# Mutating a minibinder against a TNase-like protein

The target was a TNase-like domain-containing protein from Betaproteobacteria.

Target sequence: MKHSFRKAVTLYATLLFAFGLAAPGLAQQRAATGPVTGVSDGDTFYMVIDGERVRLRLAQIDAPEKAQPFGRRAEQSLRDLIGKRKVTVTWAQADQYGRPVVQVEADGLNINAEQVRRGFAWAWPRYVTDPRLFDLQAEARAERRGLWADPNPVEPWVWRQVQKNRPR

Starting binder sequence: EIEDFYKKIAEKFNEALDGDSTAEELKKLYKKFEKELKKRASPKEFKKYKKYMDEVYEYVLAEIEERENQ

Predicted starting complex, target first:
């Protein structure tokens, strides 16, 4: 499943090193501005970049899965924030599926943070680089926003692991 | 700056997860970093950044413990 992505990442790093085009250890930041053309779930959407429709993943956060409680509400929240809007995305990396892992801004609003603040995504500890996302999560929890209305919510990364390991 | 030090702590926890670290090695690393954070931070900073550190630590510990049980 992940072999093509890992091979592409390895080749990219080798080519950068061989050509000396960028300083090692400093990720080149890329940016794009354009219309959102679809929202897949609470942390995944599509936009046009360089004439191609690209699937993008919100950095640092993890929204409930479609089949998970609040999954459809998390999708709707992202759609309300960015649907049919122009957004600016910045990224340095793609994930194992080839999706740019992006910070998203729309009309001056930090969309990644807003999903957490609204209670429609978790700050994902493995990937959080801005620890203020933990503060926003705590705020959403204290106010019982979105998924925090459930007294025993399950982290999407835990939920995914449980689904993979279900007896057949 | 204390935020920069926190980011290094989080990076080291994730490196332990991506590597071969045991849960016991991670717990020792946590105690070391908690001590260092306390030295560097004001009391208010320590309280705040310990909470951030604990979020990352508990996540990484759970992942390492799960792989040790497989």
């Amino acid at each position: 499943m992940k072999h093509s992505f890992r091979k592409a990442v390895t080749l990219y790093a080798t080519l950068l090193f061989a050509f000396g085009l960028a300083a090692p250890g400093l990720a080149q930041q890329r940016a794009a501005t354009g219309p959102v053309t679809g929202v897949s779930d609470g942390d995944t959407f599509y936009m046009v970049i360089d004439g191609e429709r690209v699937r993008l993943r919100l950095a640092q956060i993890d929204a409930p899965e479609k089949a998970q409680p609040f999954g459809r509400r998390a999708e709707q929240s992202l759609r309300d924030l960015i649907g049919k809007r122009k957004v600016t995305v910045t990224w340095a990396q793609a994930d194992q599926y080839g999706r740019p892992v992006v910070q998203v801004e729309a009309d001056g609003l930090n969309i990644n943070a807003e999903q957490v603040r609204r209670g429609f995504a978790w700050a994902w500890p493995r990937y959080v680089t801005d620890p203020r996302l933990f503060d926003l999560q705590a705020e959403a929890r204290a106010e019982r926003r979105g998924l925090w209305a459930d007294p025993n919510p399950v982290e999407p990364w835990v939920w995914r692991q449980v689904q993979k390991n279900r007896p057949r | 700056e204390i935020e920069d030090f926190y980011k290094k702590i989080a990076e080291k926890f994730n490196e332990a997860l991506d590597g071969d670290s045991t849960a016991e090695e991670l717990k020792k690393l946590y105690k070391k970093f908690e001590k260092e954070l306390k030295k560097r931070a004001s009391p208010k900073e320590f309280k705040k950044y310990k909470k951030y550190m604990d979020e990352v630590y508990e996540y990484v510990l759970a992942e390492i413990e799960e792989r040790e049980n497989q």

All structures and binding outcomes here were computed, and none was tested experimentally.

## Tyrosine 52 to arginine

In the binder's third helix, Tyr52 lay against the target's Pro131, Phe134 and Asp135 and hydrogen-bonded to Asp135. Mutating it to arginine appeared highly detrimental to predicted binding, and the starting design remained the baseline. The variant could not be placed reliably on the target. Arginine can pair with aspartate, but it probably made a poor substitute for a ring resting on proline and phenylalanine.

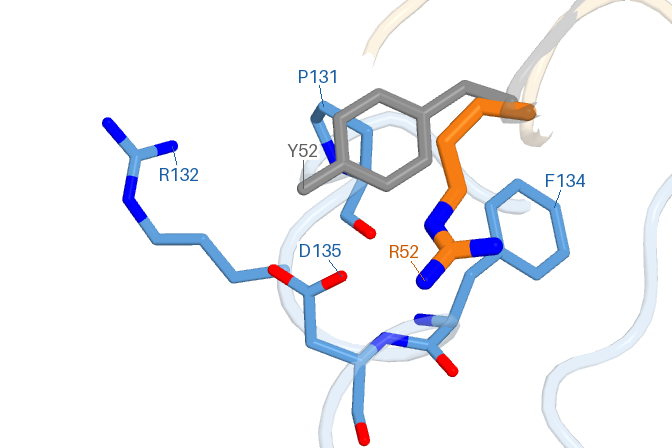
Tyrosine 52 to arginine, overlaid on the earlier pose near target Pro131, Phe134 and Asp135, with the old side chain gray, the new one orange and target residues blue. The close-ups each come from a single predicted structure, whose polar contacts are dashed; the text goes by what most predictions agree on, which may be fewer bonds.

## Glutamate 3 to isoleucine

Glu3, in the binder's first helix, formed a salt bridge with target Arg132, though it also sat near the like-charged Asp130. With isoleucine here, predicted affinity went down, so the baseline stayed. Ile3 leaned on target Pro131, a nonpolar contact that apparently did not repay the lost charge pair.

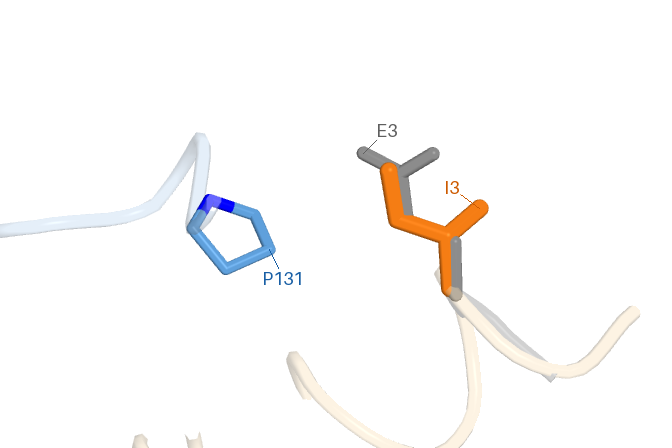
Glutamate 3 to isoleucine beside target Pro131, with the old binder overlaid on the new pose.

## Tyrosine 6 to lysine

The binder's Tyr6, also in the first helix, rested on target Pro131. Predicted binding after its mutation to lysine was much weaker, and the variant was dropped. No dependable binding arrangement emerged. Aromatic rings stack well on proline, and a flexible, charged lysine likely could not supply that flat surface.

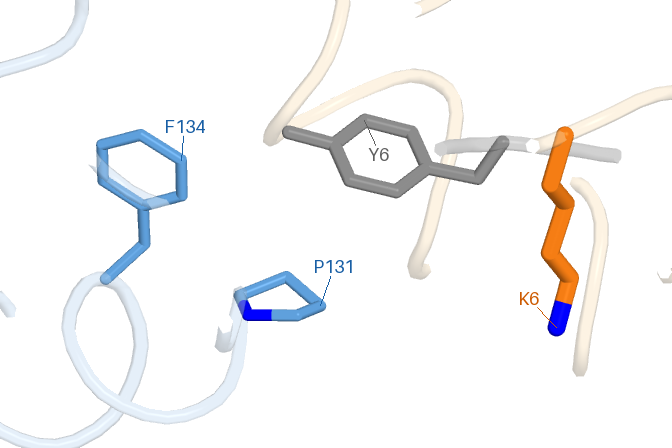
Tyrosine 6 to lysine, overlaid on the earlier pose near target Pro131 and Phe134.

## Tyrosine 52 to isoleucine and valine 56 to isoleucine

Binder residues Tyr52 and Val56, a helical turn apart, both contacted target Phe134, with Tyr52 also reaching Pro131 and Asp135. With isoleucine at both, the binder was predicted to hold the target far less firmly, and neither mutation was kept. Its position on the target became uncertain. Losing the tyrosine's ring and hydroxyl was a plausible cause, but this variant could not separate the two mutations.

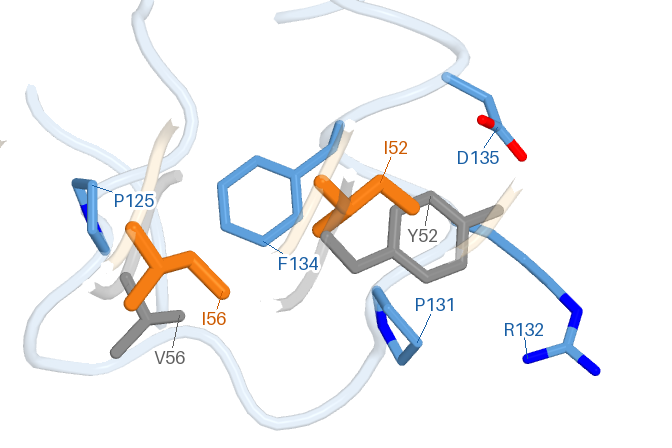
Tyrosine 52 to isoleucine and valine 56 to isoleucine, overlaid on the earlier pose near target Pro131, Phe134 and Asp135.

## Lysine 7 to arginine and leucine 17 to glutamate

In the binder's first helix, Lys7 only grazed target Thr129, and Leu17 only grazed Arg126. When they became arginine and glutamate, the predicted advantage went heavily to the baseline, which was retained. The variant had no convincing docked position, an effect that such marginal contacts do not explain.

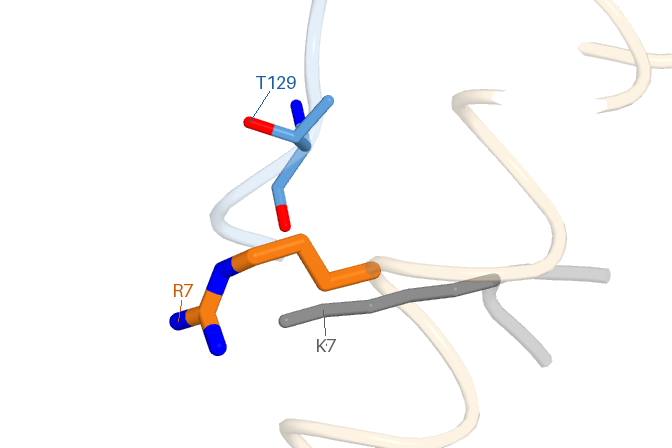
Lysine 7 to arginine near target Thr129.

## Glutamate 55 to tyrosine

Glu55, in the binder's third helix, lay against target Phe134. Mutating it to tyrosine appeared beneficial to predicted binding, and this variant became the baseline. Tyr55 contacted the same phenylalanine, so the likely gain was in the quality of the contact: an aromatic ring suits a nonpolar neighbor better than a carboxylate, which prefers water.

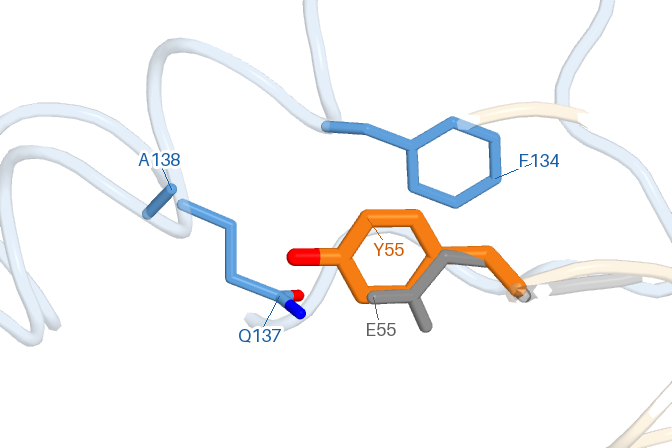
Glutamate 55 to tyrosine near target Phe134, Gln137 and Ala138.

## Alanine 10 to leucine and glutamate 66 to tyrosine

The binder's Ala10, in the first helix, had no consistent target contact, while Glu66, late in the third, brushed target Gln161. With leucine and tyrosine in their places, predicted affinity held roughly steady, and the baseline was unchanged.

Leu10 just reached target Val128, and Tyr66 lay on Gln161 and hydrogen-bonded to Asn165. Binder Glu63 gained a hydrogen bond to Gln161, and binder Lys51 a salt bridge to Asp135. Binder Glu3, however, lost both its bridge to Arg132 and its unfavorable closeness to Asp130. Gains and losses may have canceled.

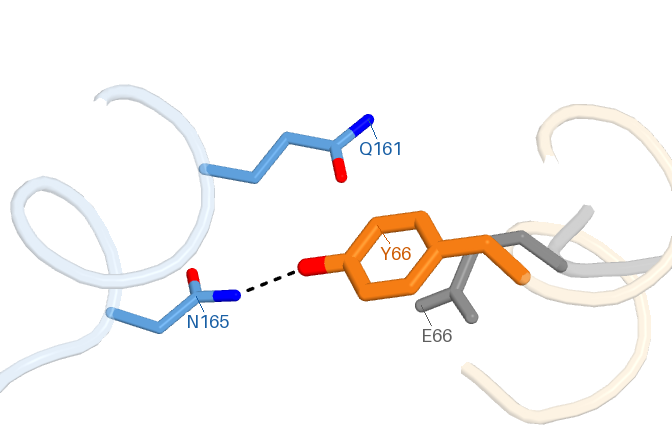
Glutamate 66 to tyrosine near target Gln161 and Asn165.

## Tyrosine 52 to isoleucine

Binder Tyr52 still covered target Pro131, Phe134 and Asp135, with its hydrogen bond to the aspartate. Predicted binding after mutating it alone to isoleucine was much weaker, so the tyrosine stayed. Again the binder could not be positioned with confidence, so this mutation could have accounted for the earlier double isoleucine result. Since neither arginine nor isoleucine substituted, the site probably needed the ring, the hydroxyl or both.

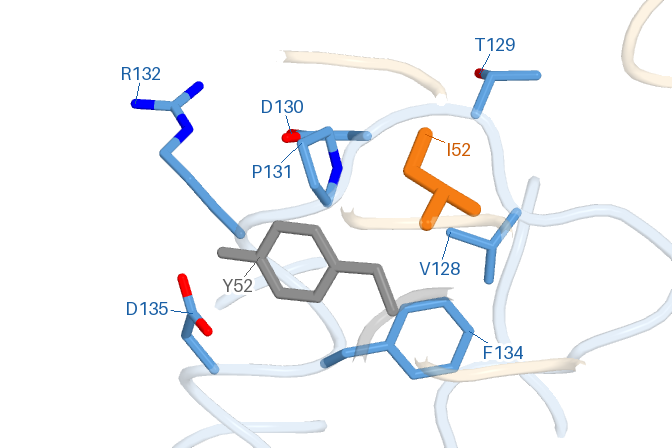
Tyrosine 52 to isoleucine near target Pro131, Phe134 and Asp135.

## Glutamate 11 to lysine and glutamate 66 to tyrosine

Glu11, in the binder's first helix, made no lasting target contact, and Glu66 skimmed target Gln161. With lysine at 11 and tyrosine at 66, the binder was predicted to hold the target more firmly. This variant, which also carried Tyr55, became the baseline.

Tyr66 again lay on Gln161 and hydrogen-bonded to Asn165, and binder Glu63 again bonded to Gln161. Binder Glu3 no longer sat close to target Asp130, while Lys11 found no regular partner. The wider interface may have helped, but Tyr66 had produced only a tie alongside Leu10, so the credit belongs to the pair.

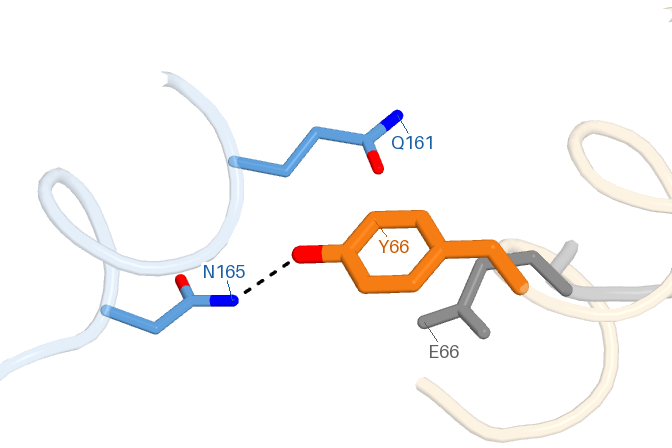
Glutamate 66 to tyrosine beside target Gln161 and Asn165.

## Tyrosine 55 to phenylalanine and tyrosine 66 to alanine

Binder Tyr55 rested on target Phe134, and Tyr66 engaged Gln161 and Asn165. When they became phenylalanine and alanine, the predicted advantage went to the baseline, and both tyrosines stayed. Phe55 preserved the Phe134 contact, but Ala66 lost touch with the target, and binder Glu63 lost its bond to Gln161. That points toward position 66, without excluding a role for the hydroxyl at 55.

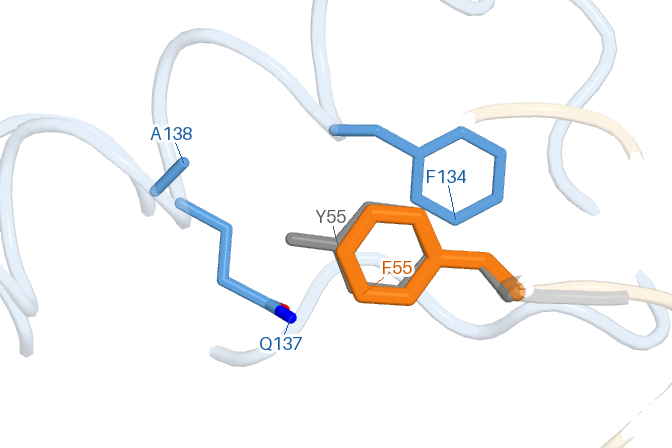
Tyrosine 55 to phenylalanine near target Phe134, Gln137 and Ala138.

## Tyrosine 59 to aspartate and glutamate 63 to lysine

In the binder's third helix, Tyr59 nestled against target Trp124, Pro125, Arg126 and Trp157, while Glu63 hydrogen-bonded to Gln161. Mutating them to aspartate and lysine appeared highly detrimental to predicted binding, and the variant was discarded. Asp59 retained only Pro125, Lys63 merely brushed Arg126, and binder Tyr66 came off Gln161. A short, charged side chain likely fitted poorly among the tryptophans, though losing Glu63 may also have mattered.

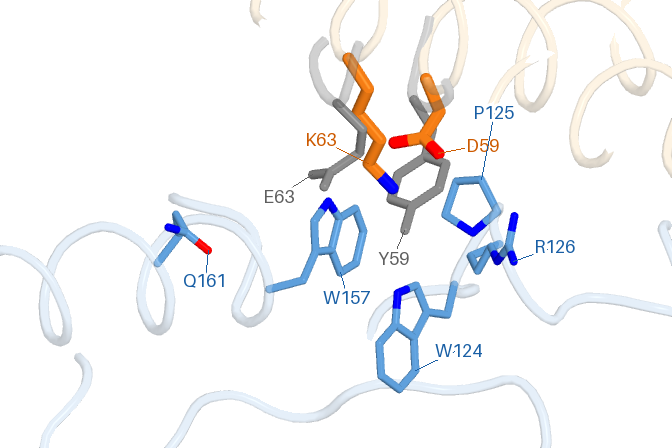
Tyrosine 59 to aspartate and glutamate 63 to lysine near target Trp124, Pro125, Arg126, Trp157 and Gln161.

## Lysine 7 to leucine

Binder Lys7 made only glancing contact with target Thr129. With leucine here, predicted affinity held about steady, and the baseline kept its lysine. Leu7 touched Thr129 just as lightly, suggesting that this peripheral position did not need a positive charge.

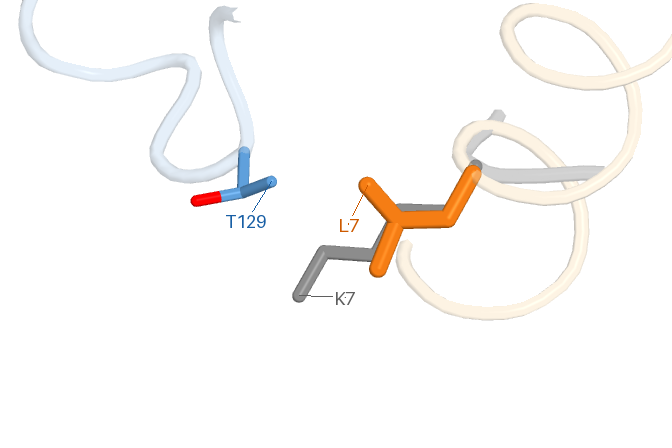
Lysine 7 to leucine near target Thr129.

## Glutamate 3 to glutamine and tyrosine 55 to tryptophan

By now binder Glu3 only grazed target Pro131, while Tyr55 lay on Phe134. Predicted binding after mutating them to glutamine and tryptophan was much weaker, and neither was adopted. Both new residues kept those contacts, but binder Tyr59 lost target Trp124. The bulkier tryptophan may have nudged the third helix, although an effect of Gln3 could not be ruled out.

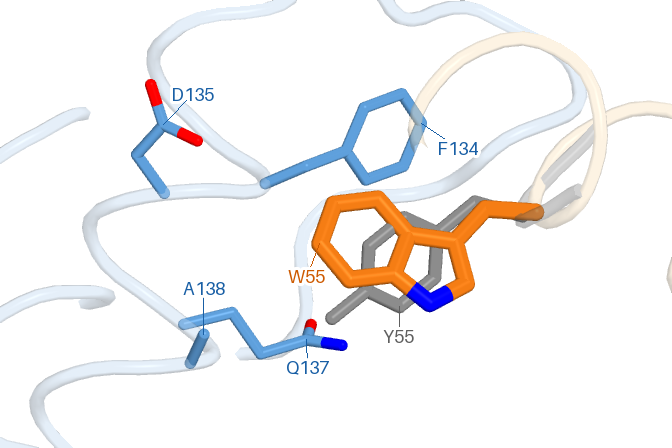
Tyrosine 55 to tryptophan near target Phe134, Asp135, Gln137 and Ala138.

## Asparagine 14 to glycine and tyrosine 66 to glutamine

Asn14, in the binder's first helix, lay against target Arg126, and Tyr66 contacted Gln161 and Asn165. With glycine and glutamine in their places, the binder was predicted to hold the target far less firmly, so the baseline stood. Gly14 hardly reached Arg126, Gln66 hardly reached Gln161, and binder Glu63 lost its hydrogen bond. Two separate patches thus loosened together, and glycine may also have destabilized its helix.

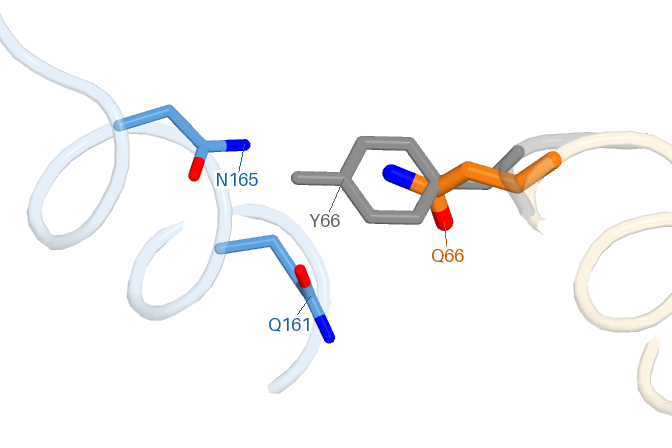
Tyrosine 66 to glutamine near target Gln161 and Asn165.

## Valine 56 to leucine

Binder Val56 sat against target Phe134. When it became leucine, the predicted advantage went to the baseline, and valine was retained. Leu56 contacted target Pro125 instead. Binder Asn14 traded its packing on Arg126 for a hydrogen bond to that residue's backbone, and Tyr66 lost its bond to Asn165. The longer side chain probably altered how the binder was seated.

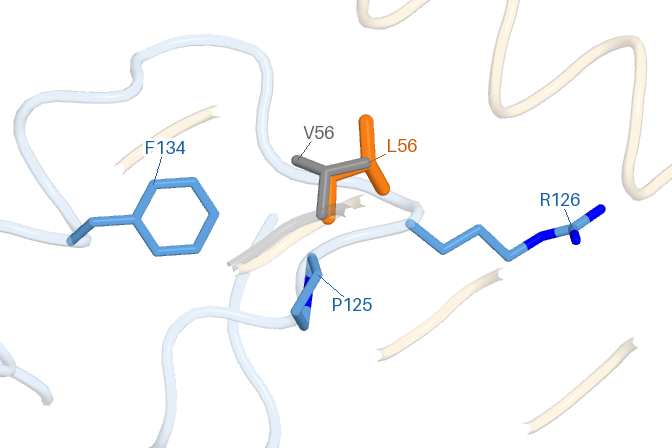
Valine 56 to leucine near target Pro125, Arg126 and Phe134.

## Lysine 7 to arginine and leucine 17 to valine

Binder Lys7 and Leu17 lightly touched target Thr129 and Arg126, respectively. Mutating them to arginine and valine appeared highly detrimental to predicted binding, and the baseline was kept.

The binder shifted on the target. Arg7 formed a salt bridge with Asp130 but approached the like-charged Arg132, Val17 pressed on Arg126, and binder Glu3 moved back near Asp130. In the third helix, Tyr59 lost target Trp124, Glu63 lost its bond to Gln161, and Tyr66 stopped packing there. The new contacts seemingly cost more valuable ones. Both variants containing Arg7 fared poorly, but both also replaced Leu17, so the cause stayed unresolved.

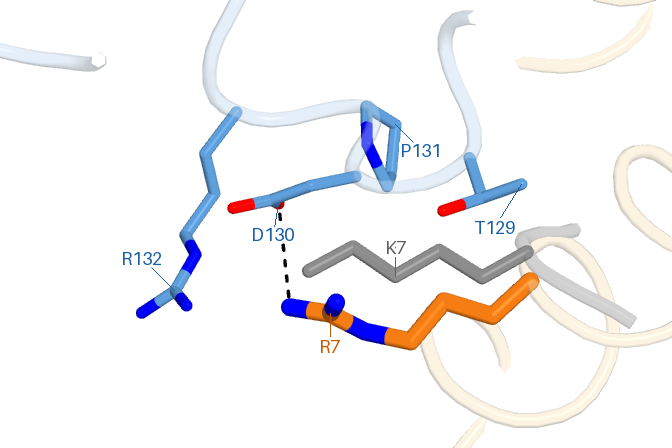
Lysine 7 to arginine near target Thr129, Asp130 and Arg132, with the old binder overlaid on the new pose.

## Tyrosine 6 to valine and tyrosine 55 to lysine

Binder Tyr6 and Tyr55 rested on target Pro131 and Phe134, respectively. With valine at 6 and lysine at 55, predicted affinity fell steeply, and the variant was set aside. No trustworthy complex was obtained. Removing rings from both neighboring target residues was the likely cause, though each mutation's share was unknown.

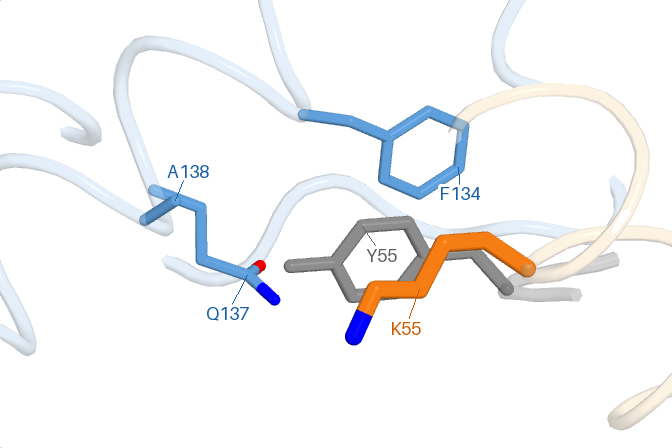
Tyrosine 55 to lysine near target Phe134, Gln137 and Ala138.

## Asparagine 14 to glutamate

Binder Asn14 lay against target Arg126, which already formed a salt bridge with binder Asp18. Predicted binding after mutating Asn14 to glutamate was much weaker, so asparagine stayed. Glu14 kept the packing and added a salt bridge to Arg126, so the contacts do not explain the loss. One possibility is that a second carboxylate so near Asp18 was costly to accommodate.

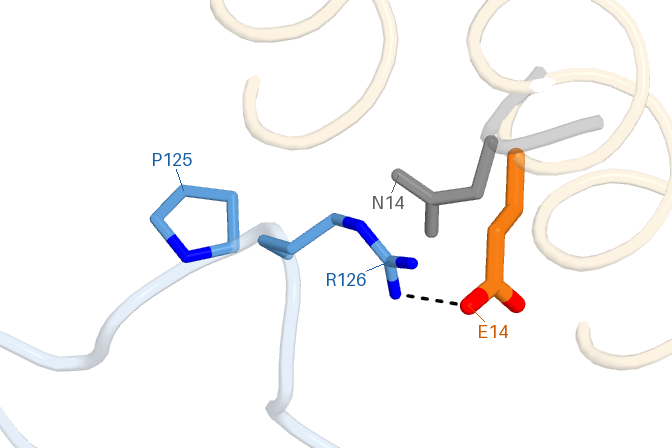
Asparagine 14 to glutamate near target Pro125 and Arg126.

## The final design and what the target wants

The best design carried glutamate 11 to lysine, glutamate 55 to tyrosine and glutamate 66 to tyrosine. Its interface was confidently modelled, and its predicted binding was far better than the starting design's.

Final binder sequence: EIEDFYKKIAKKFNEALDGDSTAEELKKLYKKFEKELKKRASPKEFKKYKKYMDYVYEYVLAEIEYRENQ

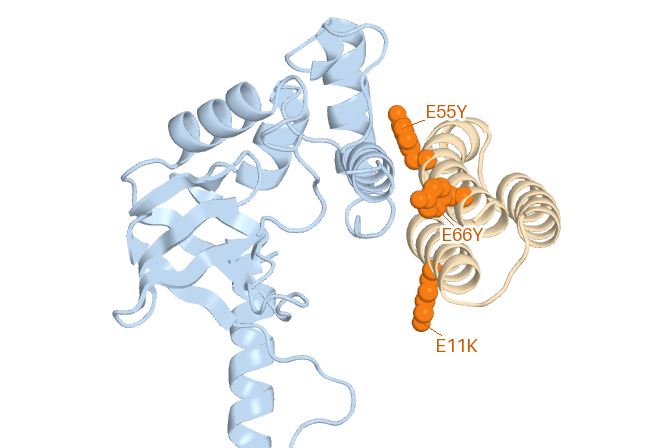
The final complex, with the target pale blue, the binder pale orange and the side chains that differ from the start as orange spheres.

The predictions favored aromatic cover for the target's helical patch around Pro131 and Phe134. Binder Tyr6 lay on the proline, Tyr55 on the phenylalanine, and Tyr52 on both while hydrogen-bonding to Asp135. Beside them, position 56 favored compact valine over leucine.

Farther along, the favored design placed Tyr59 against target Trp124, Pro125, Arg126 and Trp157, with Glu63 and Tyr66 extending the interface to Gln161 and Asn165. The evidence for these three, and for Lys11, came only from paired mutations. At target Arg126, the predictions preferred neutral Asn14 alongside the Asp18 salt bridge.

The predictions argued against replacing the interface tyrosines with charged or small side chains, adding bulk at 56 and possibly 55, or putting an acid at 14. New salt bridges did not by themselves improve predicted binding, so each was best judged by what happened to the rest of the interface.